The starting design is a 63-residue minibinder that rests two helices against a PD(D/E)XK endonuclease domain-containing protein, possibly a single domain of it. All structures and outcomes here are computed, and none is measured.

Target: MNVSDMTHDDIADHIAHYLKGKGYELAFSNMTDPIQWEQPDVMGMNLYGESILCEVKVSRSDFKADANKGFREEGKGTGDYRVYVTPRGLLSPEEIPYGWMLWEIHGKTKPIVKIIKGRKKVKEPHPDYSWSATVHKYLNTTEEEYKYFVQKDKNYRTEYQWLHKIVRRAEEDGIDMNLYAKGE

Starting binder: MTEDEFEYAYLENENKMEDKVYELIDRYLYGELTDEEFEQKVAEAEEEFEEIVKELKEELANS

In silico complex, binder last:
Amino acid sequence: MNVSDMTHDDIADHIAHYLKGKGYELAFSNMTDPIQWEQPDVMGMNLYGESILCEVKVSRSDFKADANKGFREEGKGTGDYRVYVTPRGLLSPEEIPYGWMLWEIHGKTKPIVKIIKGRKKVKEPHPDYSWSATVHKYLNTTEEEYKYFVQKDKNYRTEYQWLHKIVRRAEEDGIDMNLYAKGE
Amino acid sequence: MTEDEFEYAYLENENKMEDKVYELIDRYLYGELTDEEFEQKVAEAEEEFEEIVKELKEELANS
Repeated sequence: MNVSDMTHDDIADHIAHYLKGKGYELAFSNMTDPIQWEQPDVMGMNLYGESILCEVKVSRSDFKADANKGFREEGKGTGDYRVYVTPRGLLSPEEIPYGWMLWEIHGKTKPIVKIIKGRKKVKEPHPDYSWSATVHKYLNTTEEEYKYFVQKDKNYRTEYQWLHKIVRRAEEDGIDMNLYAKGE
Repeated sequence: MTEDEFEYAYLENENKMEDKVYELIDRYLYGELTDEEFEQKVAEAEEEFEEIVKELKEELANS
């Protein structure tokens, strides 16, 4: 498949895979939940309780419509970090709302993520952790990057409900999640 | 080598190195590695990536 032929959902699926390689071990794409306001294209969660919301925009009109959604208000949306993901060249970093990142899908036959806005800076040890400097280097961001990109409040209830729904769907399909809860 | 080819190879190898490091962090935090083993394995992964980047930069410069 040529990268230029990737659909919205193809891009979202690729981003979920990409996020797993960045430490968001629980990463899901193209989620559907007709009850919730927000329908994220990709949601990633790590073991430290941080989450990242990715919205795939394949047209400029789709991007402009996104700003009209009520859940984009502070305290109503999901994700500690929020990203617009686009084909190459669709948006400029100057038009991305404050606090949001911008990633582009590049490549010819294999998609690759290029960070346009929100590139992680060299990580420094966080003084409140007792772990090694190396762990801090990869798990933390700079203070400046953190303050700019992290959302102050997010809708924790909605994120919980999405995970609950996913687990329920797996169990309805015959997967016994209790085996994993026991660690067997 | 073109600039696009360099960028693709750089990003691909950076992702591979980061995948390895995040696996090492998980093993370390769950007690599978000593401090010394963890630091050594991360340093090796980072050094491998840096060597690849050096080679890519040389190839680009010779284009």

The binder's first helix supplies most of the interface. Its Tyr8 and Leu11 lie against Ile112 on a target strand, while its Glu7, Glu12 and Glu18 pair with target Lys114, Lys110 and Lys22, respectively. Binder Val21, Tyr22 and Ile25 gather around Tyr138 on a target helix, which the binder's second helix also meets.

## Variant 1

Asp19Glu, Tyr22Asp and Glu46Met together are predicted to destabilize binding. Originally, binder Asp19 touches target Gly21, binder Tyr22 contacts target Lys22, Tyr138 and Leu139, and binder Glu46 pairs with target Lys137. The variant has no reliable placement, so the loss cannot be traced to one change.

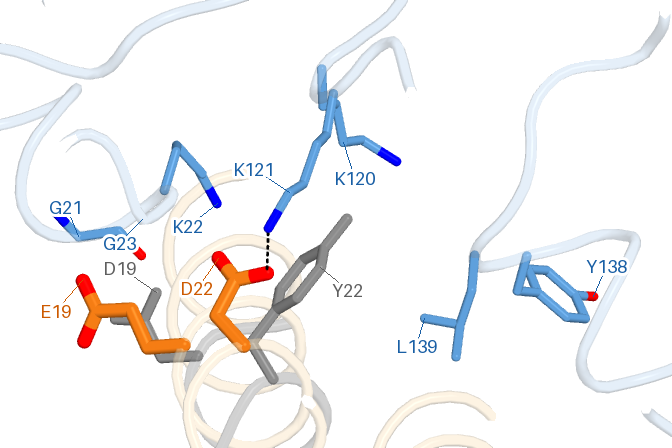
Tyr22Asp and Asp19Glu, with old side chains in gray, new ones in orange, and target residues including Gly21, Lys22 and Tyr138 in blue. Only one of the repeated predictions is pictured each time, with dashes for its possible hydrogen bonds; the text counts only contacts that most of the models share.

## Variant 2

If Leu11Phe, Glu18Phe and Phe38Tyr are made, predicted binding is poorer. The original side chains meet target Ile112 and Lys114, Lys22, and Thr134 and Val135, respectively. Each replacement is larger, so crowding is plausible, but no dependable complex emerges to confirm it.

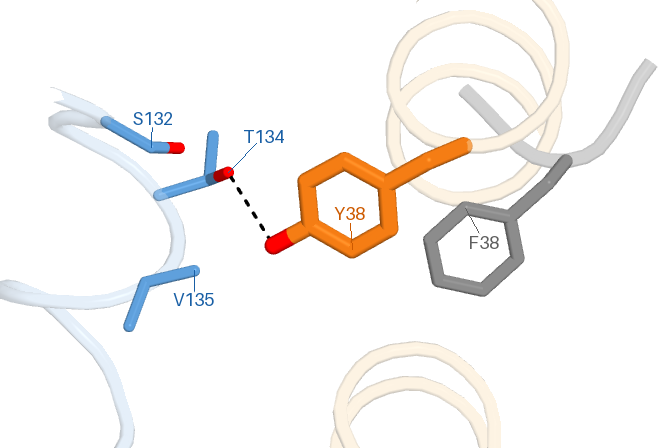
Phe38Tyr near target Ser132, Thr134 and Val135.

## Variant 3

With Tyr22Ala, the binder is expected to bind about as avidly as the current lead, still the starting design. Alanine gives up the ring's contacts and its hydrogen bond to the backbone of target Tyr138. The binder shifts, bringing its Glu18 to target Lys120 and its Ile25 to target Leu139, which may compensate.

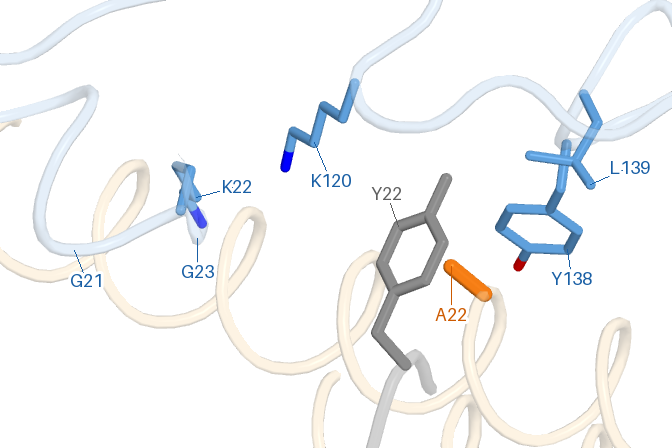
Tyr22Ala near target Lys22, Lys120, Tyr138 and Leu139.

## Variant 4

Glu39Tyr is computed to be roughly neutral for binding. On the binder's second helix, glutamate hydrogen-bonds to target Ser132 and Thr134, whereas tyrosine leans against Thr134. Trading polar bonds for surface contact appears to be an even exchange here.

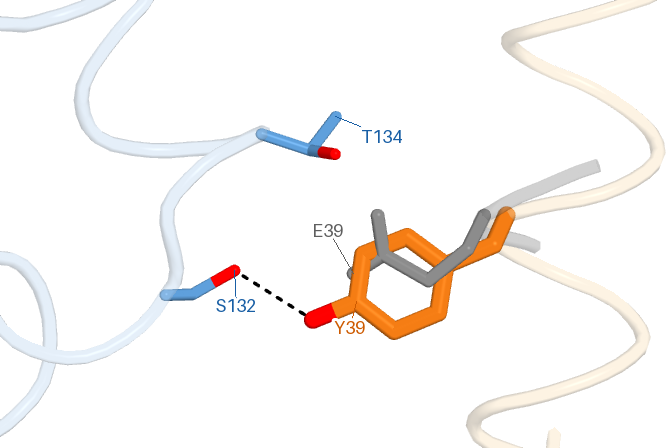
Glu39Tyr beside target Ser132 and Thr134.

## Variant 5

If Met17Trp, Asp19His and Tyr28Glu are combined, binding is expected to weaken. Beforehand, these first-helix positions graze target Tyr138, touch Gly21 and cover Val135, respectively. A charge beside that nonpolar valine could be costly, but the variant cannot be placed with confidence and the cause remains open.

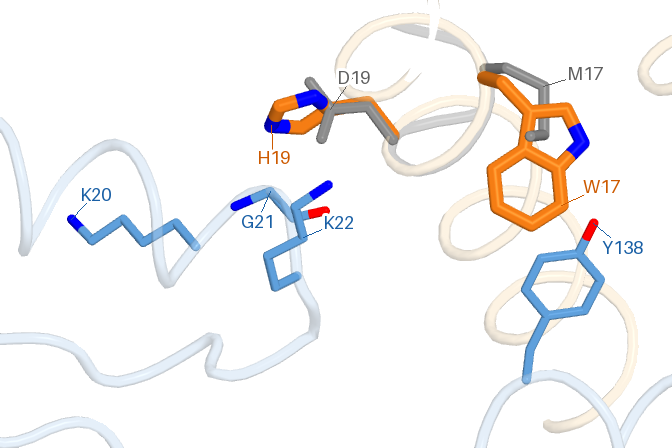
Met17Trp and Asp19His laid onto the earlier design's pose, near target Lys20, Gly21, Lys22 and Tyr138.

## Variant 6

The binder with Glu18Ile is predicted to bind about as avidly as the current lead. The salt bridge to target Lys22 disappears, and isoleucine only brushes target Lys22, Lys120 and Tyr138. This suggests that the original charge pair contributes little overall.

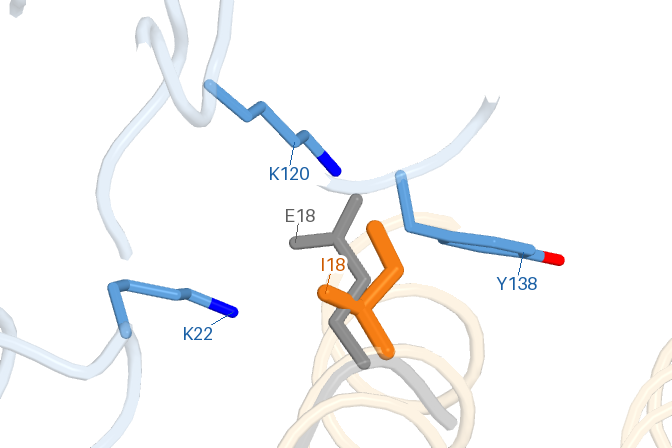
Glu18Ile near target Lys22, Lys120 and Tyr138.

## Variant 7

For Val21Met, the predicted effect on binding is about neutral. Both hydrophobic side chains rest against target Tyr138, so the extra length finds no new partner. Elsewhere, binder Glu7 gains a salt bridge to target Arg88, while binder Asn15 loses its hydrogen bond to target Lys22.

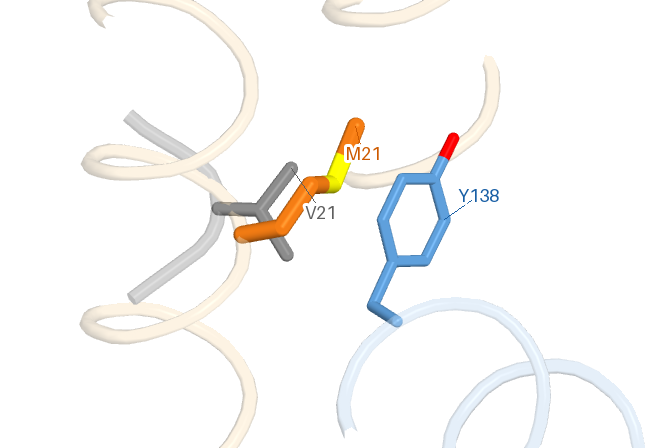
Val21Met beside target Tyr138.

## Variant 8

If Tyr8Asp is made, predicted binding improves, and this variant becomes the current lead. Aspartate touches target Gly107 and Ile112 just as tyrosine does, so these contacts do not explain the gain. Its negative charge may suit the target loop bearing Lys108 and Lys110. A close approach of like charges, binder Asp26 and target Glu25, also disappears.

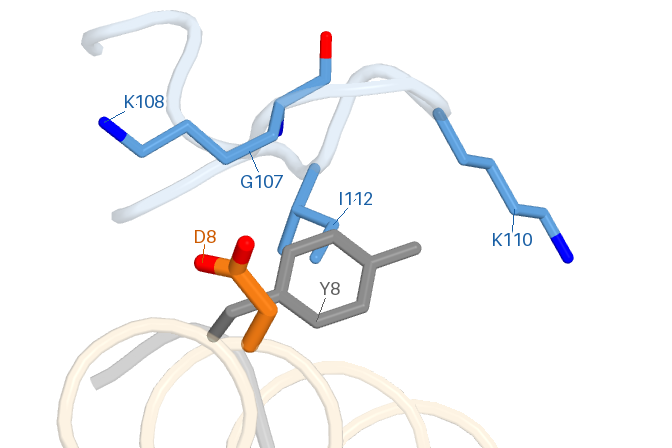
Tyr8Asp near target Gly107, Lys108, Lys110 and Ile112.

## Variant 9

With Glu18Leu added, the binder is expected to bind far more avidly than the current lead, and the change is carried forward. The glutamate, by now paired with target Lys120, gives way to a leucine seated against target Tyr138. The binder shifts, and its Asp8 gains contact with target Lys108 and a hydrogen bond to the backbone of target Thr109.

Nonpolar contact with the aromatic ring and a closer fit at the loop probably both help. Isoleucine gives no such gain at position 18, perhaps because it branches nearer the backbone, or because that variant lacks Asp8.

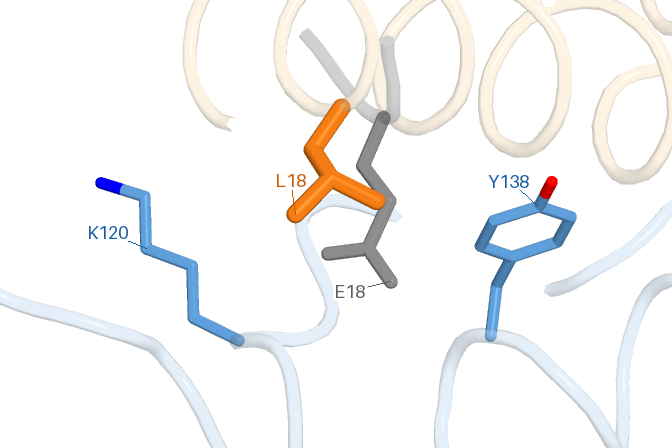
Glu18Leu near target Lys120 and Tyr138.

## Variant 10

Tyr30Lys is modelled as essentially neutral for binding. Tyrosine lies along target loop residues Val122 and Lys123, and lysine keeps only the valine contact. Binder Asp26 and Leu29 also come to touch that valine, possibly offsetting the loss.

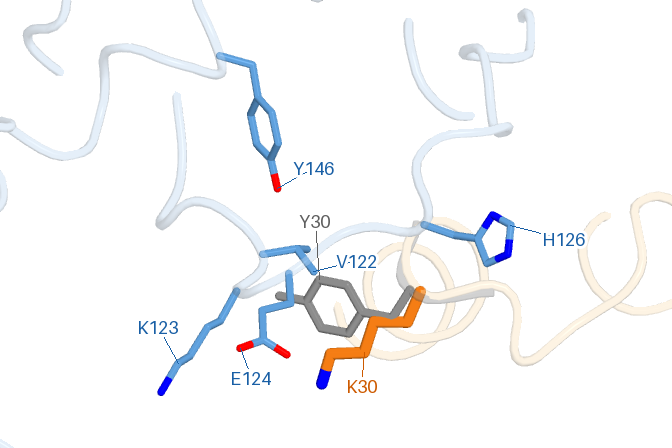
Tyr30Lys near target Val122, Lys123 and Glu124.

## Variant 11

If Glu7Gln is made, predicted binding is comparable to that of the current lead. Glutamine stays against target Lys108 but forfeits the salt bridges to it and to target Arg88. Charge at this binder position therefore seems dispensable.

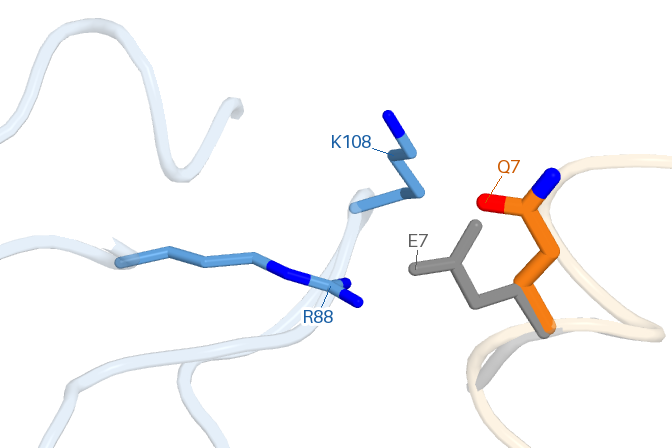
Glu7Gln beside target Arg88 and Lys108.

## Variant 12

The binder with Asp8Glu is predicted to bind far less avidly than the current lead. Aspartate hydrogen-bonds to the target backbone at Lys108 and Thr109 and to the Thr109 side chain. Glutamate keeps these bonds and adds one to the backbone of target Lys110, but leaves target Ile112.

Elsewhere, binder Glu14 loses its salt bridge to target Lys114, and binder Tyr22 parts from target Arg119. The extra methylene may disturb how the helix sits, although other contacts form and the size of the loss is not fully explained.

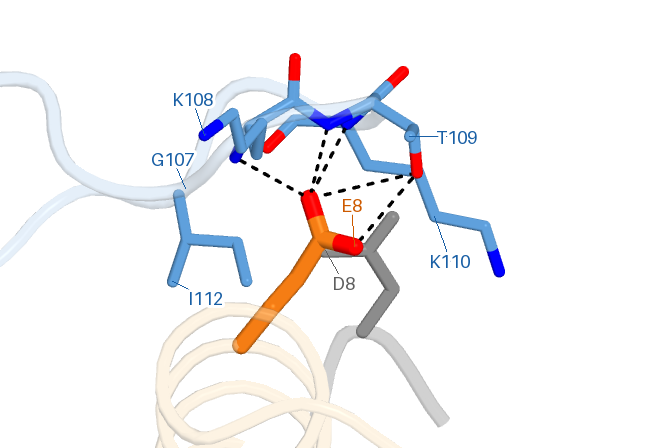
Asp8Glu near target Gly107, Lys108, Thr109, Lys110 and Ile112.

## Variant 13

Glu12Tyr is computed to destabilize binding. Glutamate lies against target Lys110 and Ile112 and forms a salt bridge with the lysine, whereas tyrosine only skims the isoleucine. The ring apparently cannot replace an acid beside this positively charged loop.

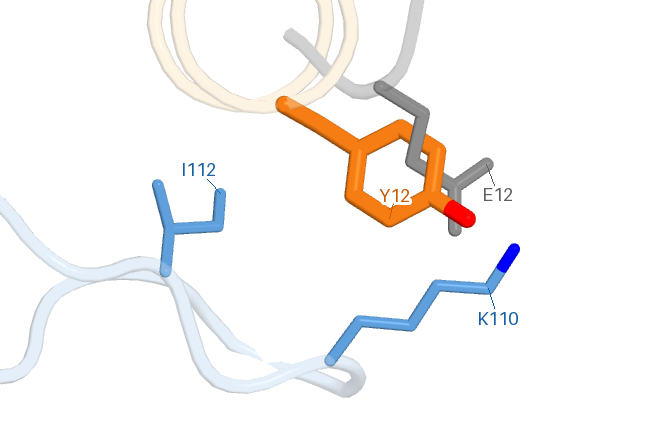
Glu12Tyr beside target Lys110 and Ile112.

## Variant 14

If Val21Ile, Tyr28Thr and Tyr30Lys are made together, binding is expected to improve, and all three enter the current lead. Isoleucine maintains the contact with target Tyr138. Threonine abandons hydrogen bonds to target Ser130 and contact with target Val135, and only grazes target Tyr129. Lysine retains target Val122 but not Lys123.

Because Tyr30Lys alone is about neutral, the gain may come from the other changes or from the combination. Isoleucine could fit the target ring more snugly, but the contacts do not settle this.

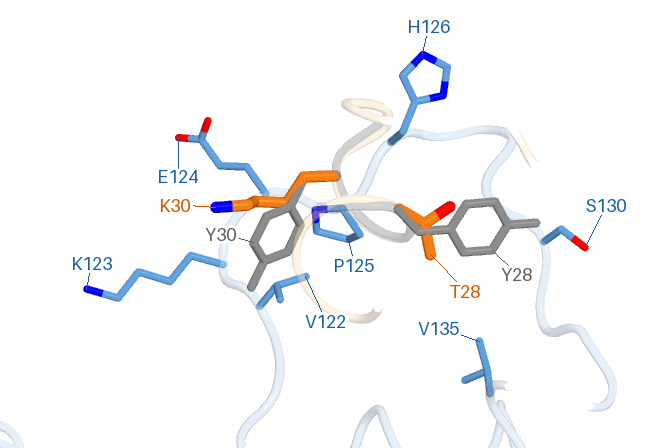
Tyr30Lys and Tyr28Thr near target Val122, Lys123, Ser130 and Val135.

## Variant 15

With Glu14Asp, Leu18Phe and Glu39Arg, the binder is expected to bind far less avidly than the current lead. The replaced residues provide a salt bridge to target Lys114, nonpolar contact with target Tyr138 and a hydrogen bond to target Thr134, respectively. Shorter reach, added bulk and reversed charge could each interfere, but no trustworthy bound arrangement is available to distinguish them.

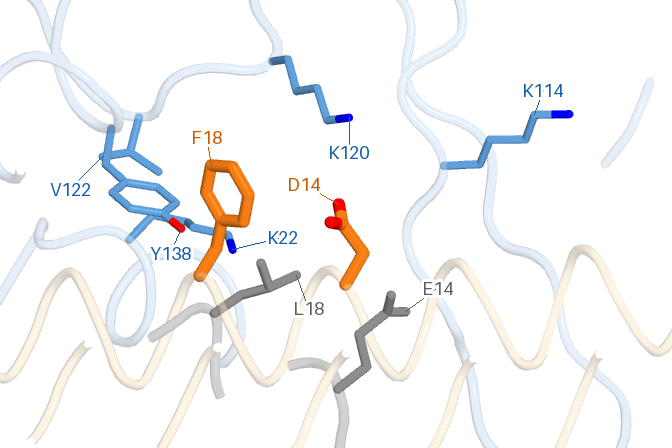
Leu18Phe and Glu14Asp near target Lys114, Lys120 and Tyr138.

## The final design and the target's preferences

The best design is variant 14, which carries Tyr8Asp, Glu18Leu, Val21Ile, Tyr28Thr and Tyr30Lys. Its interface is modelled with confidence, and its predicted binding is far better than that of the starting design.

Final binder: MTEDEFEDAYLENENKMLDKIYELIDRTLKGELTDEEFEQKVAEAEEEFEEIVKELKEELANS

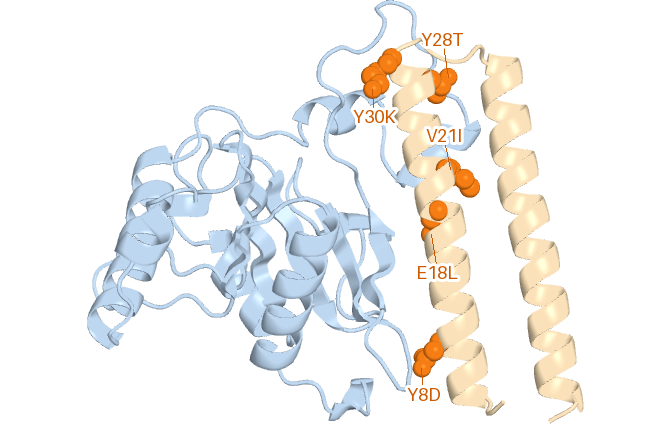
The final complex, with the target in pale blue, the binder in pale orange and the side chains that differ from the start as orange spheres.

At the target's Lys108 to Lys110 loop, the predictions favor acidic binder residues: a short aspartate at position 8 to hydrogen-bond with the backbone, and glutamate at 12 to pair with lysine. Around target Tyr138, they favor aliphatic side chains, above all leucine at binder position 18, with valine, methionine or isoleucine accepted at 21. Binder Leu11, Ile25, Leu29 and Phe38 extend the nonpolar surface, and binder Glu14, Glu23, Asp26 and Glu46 form salt bridges, though none is tested alone.

Binder positions 7, 22, 30 and 39 each tolerate the single change tried. The predictions disfavor lengthening Asp8 to glutamate, replacing Glu12 with tyrosine, and the combinations that bring large aromatic residues to positions 11, 17 or 18 or acids to positions 22 or 28, although no single change in those combinations can be blamed.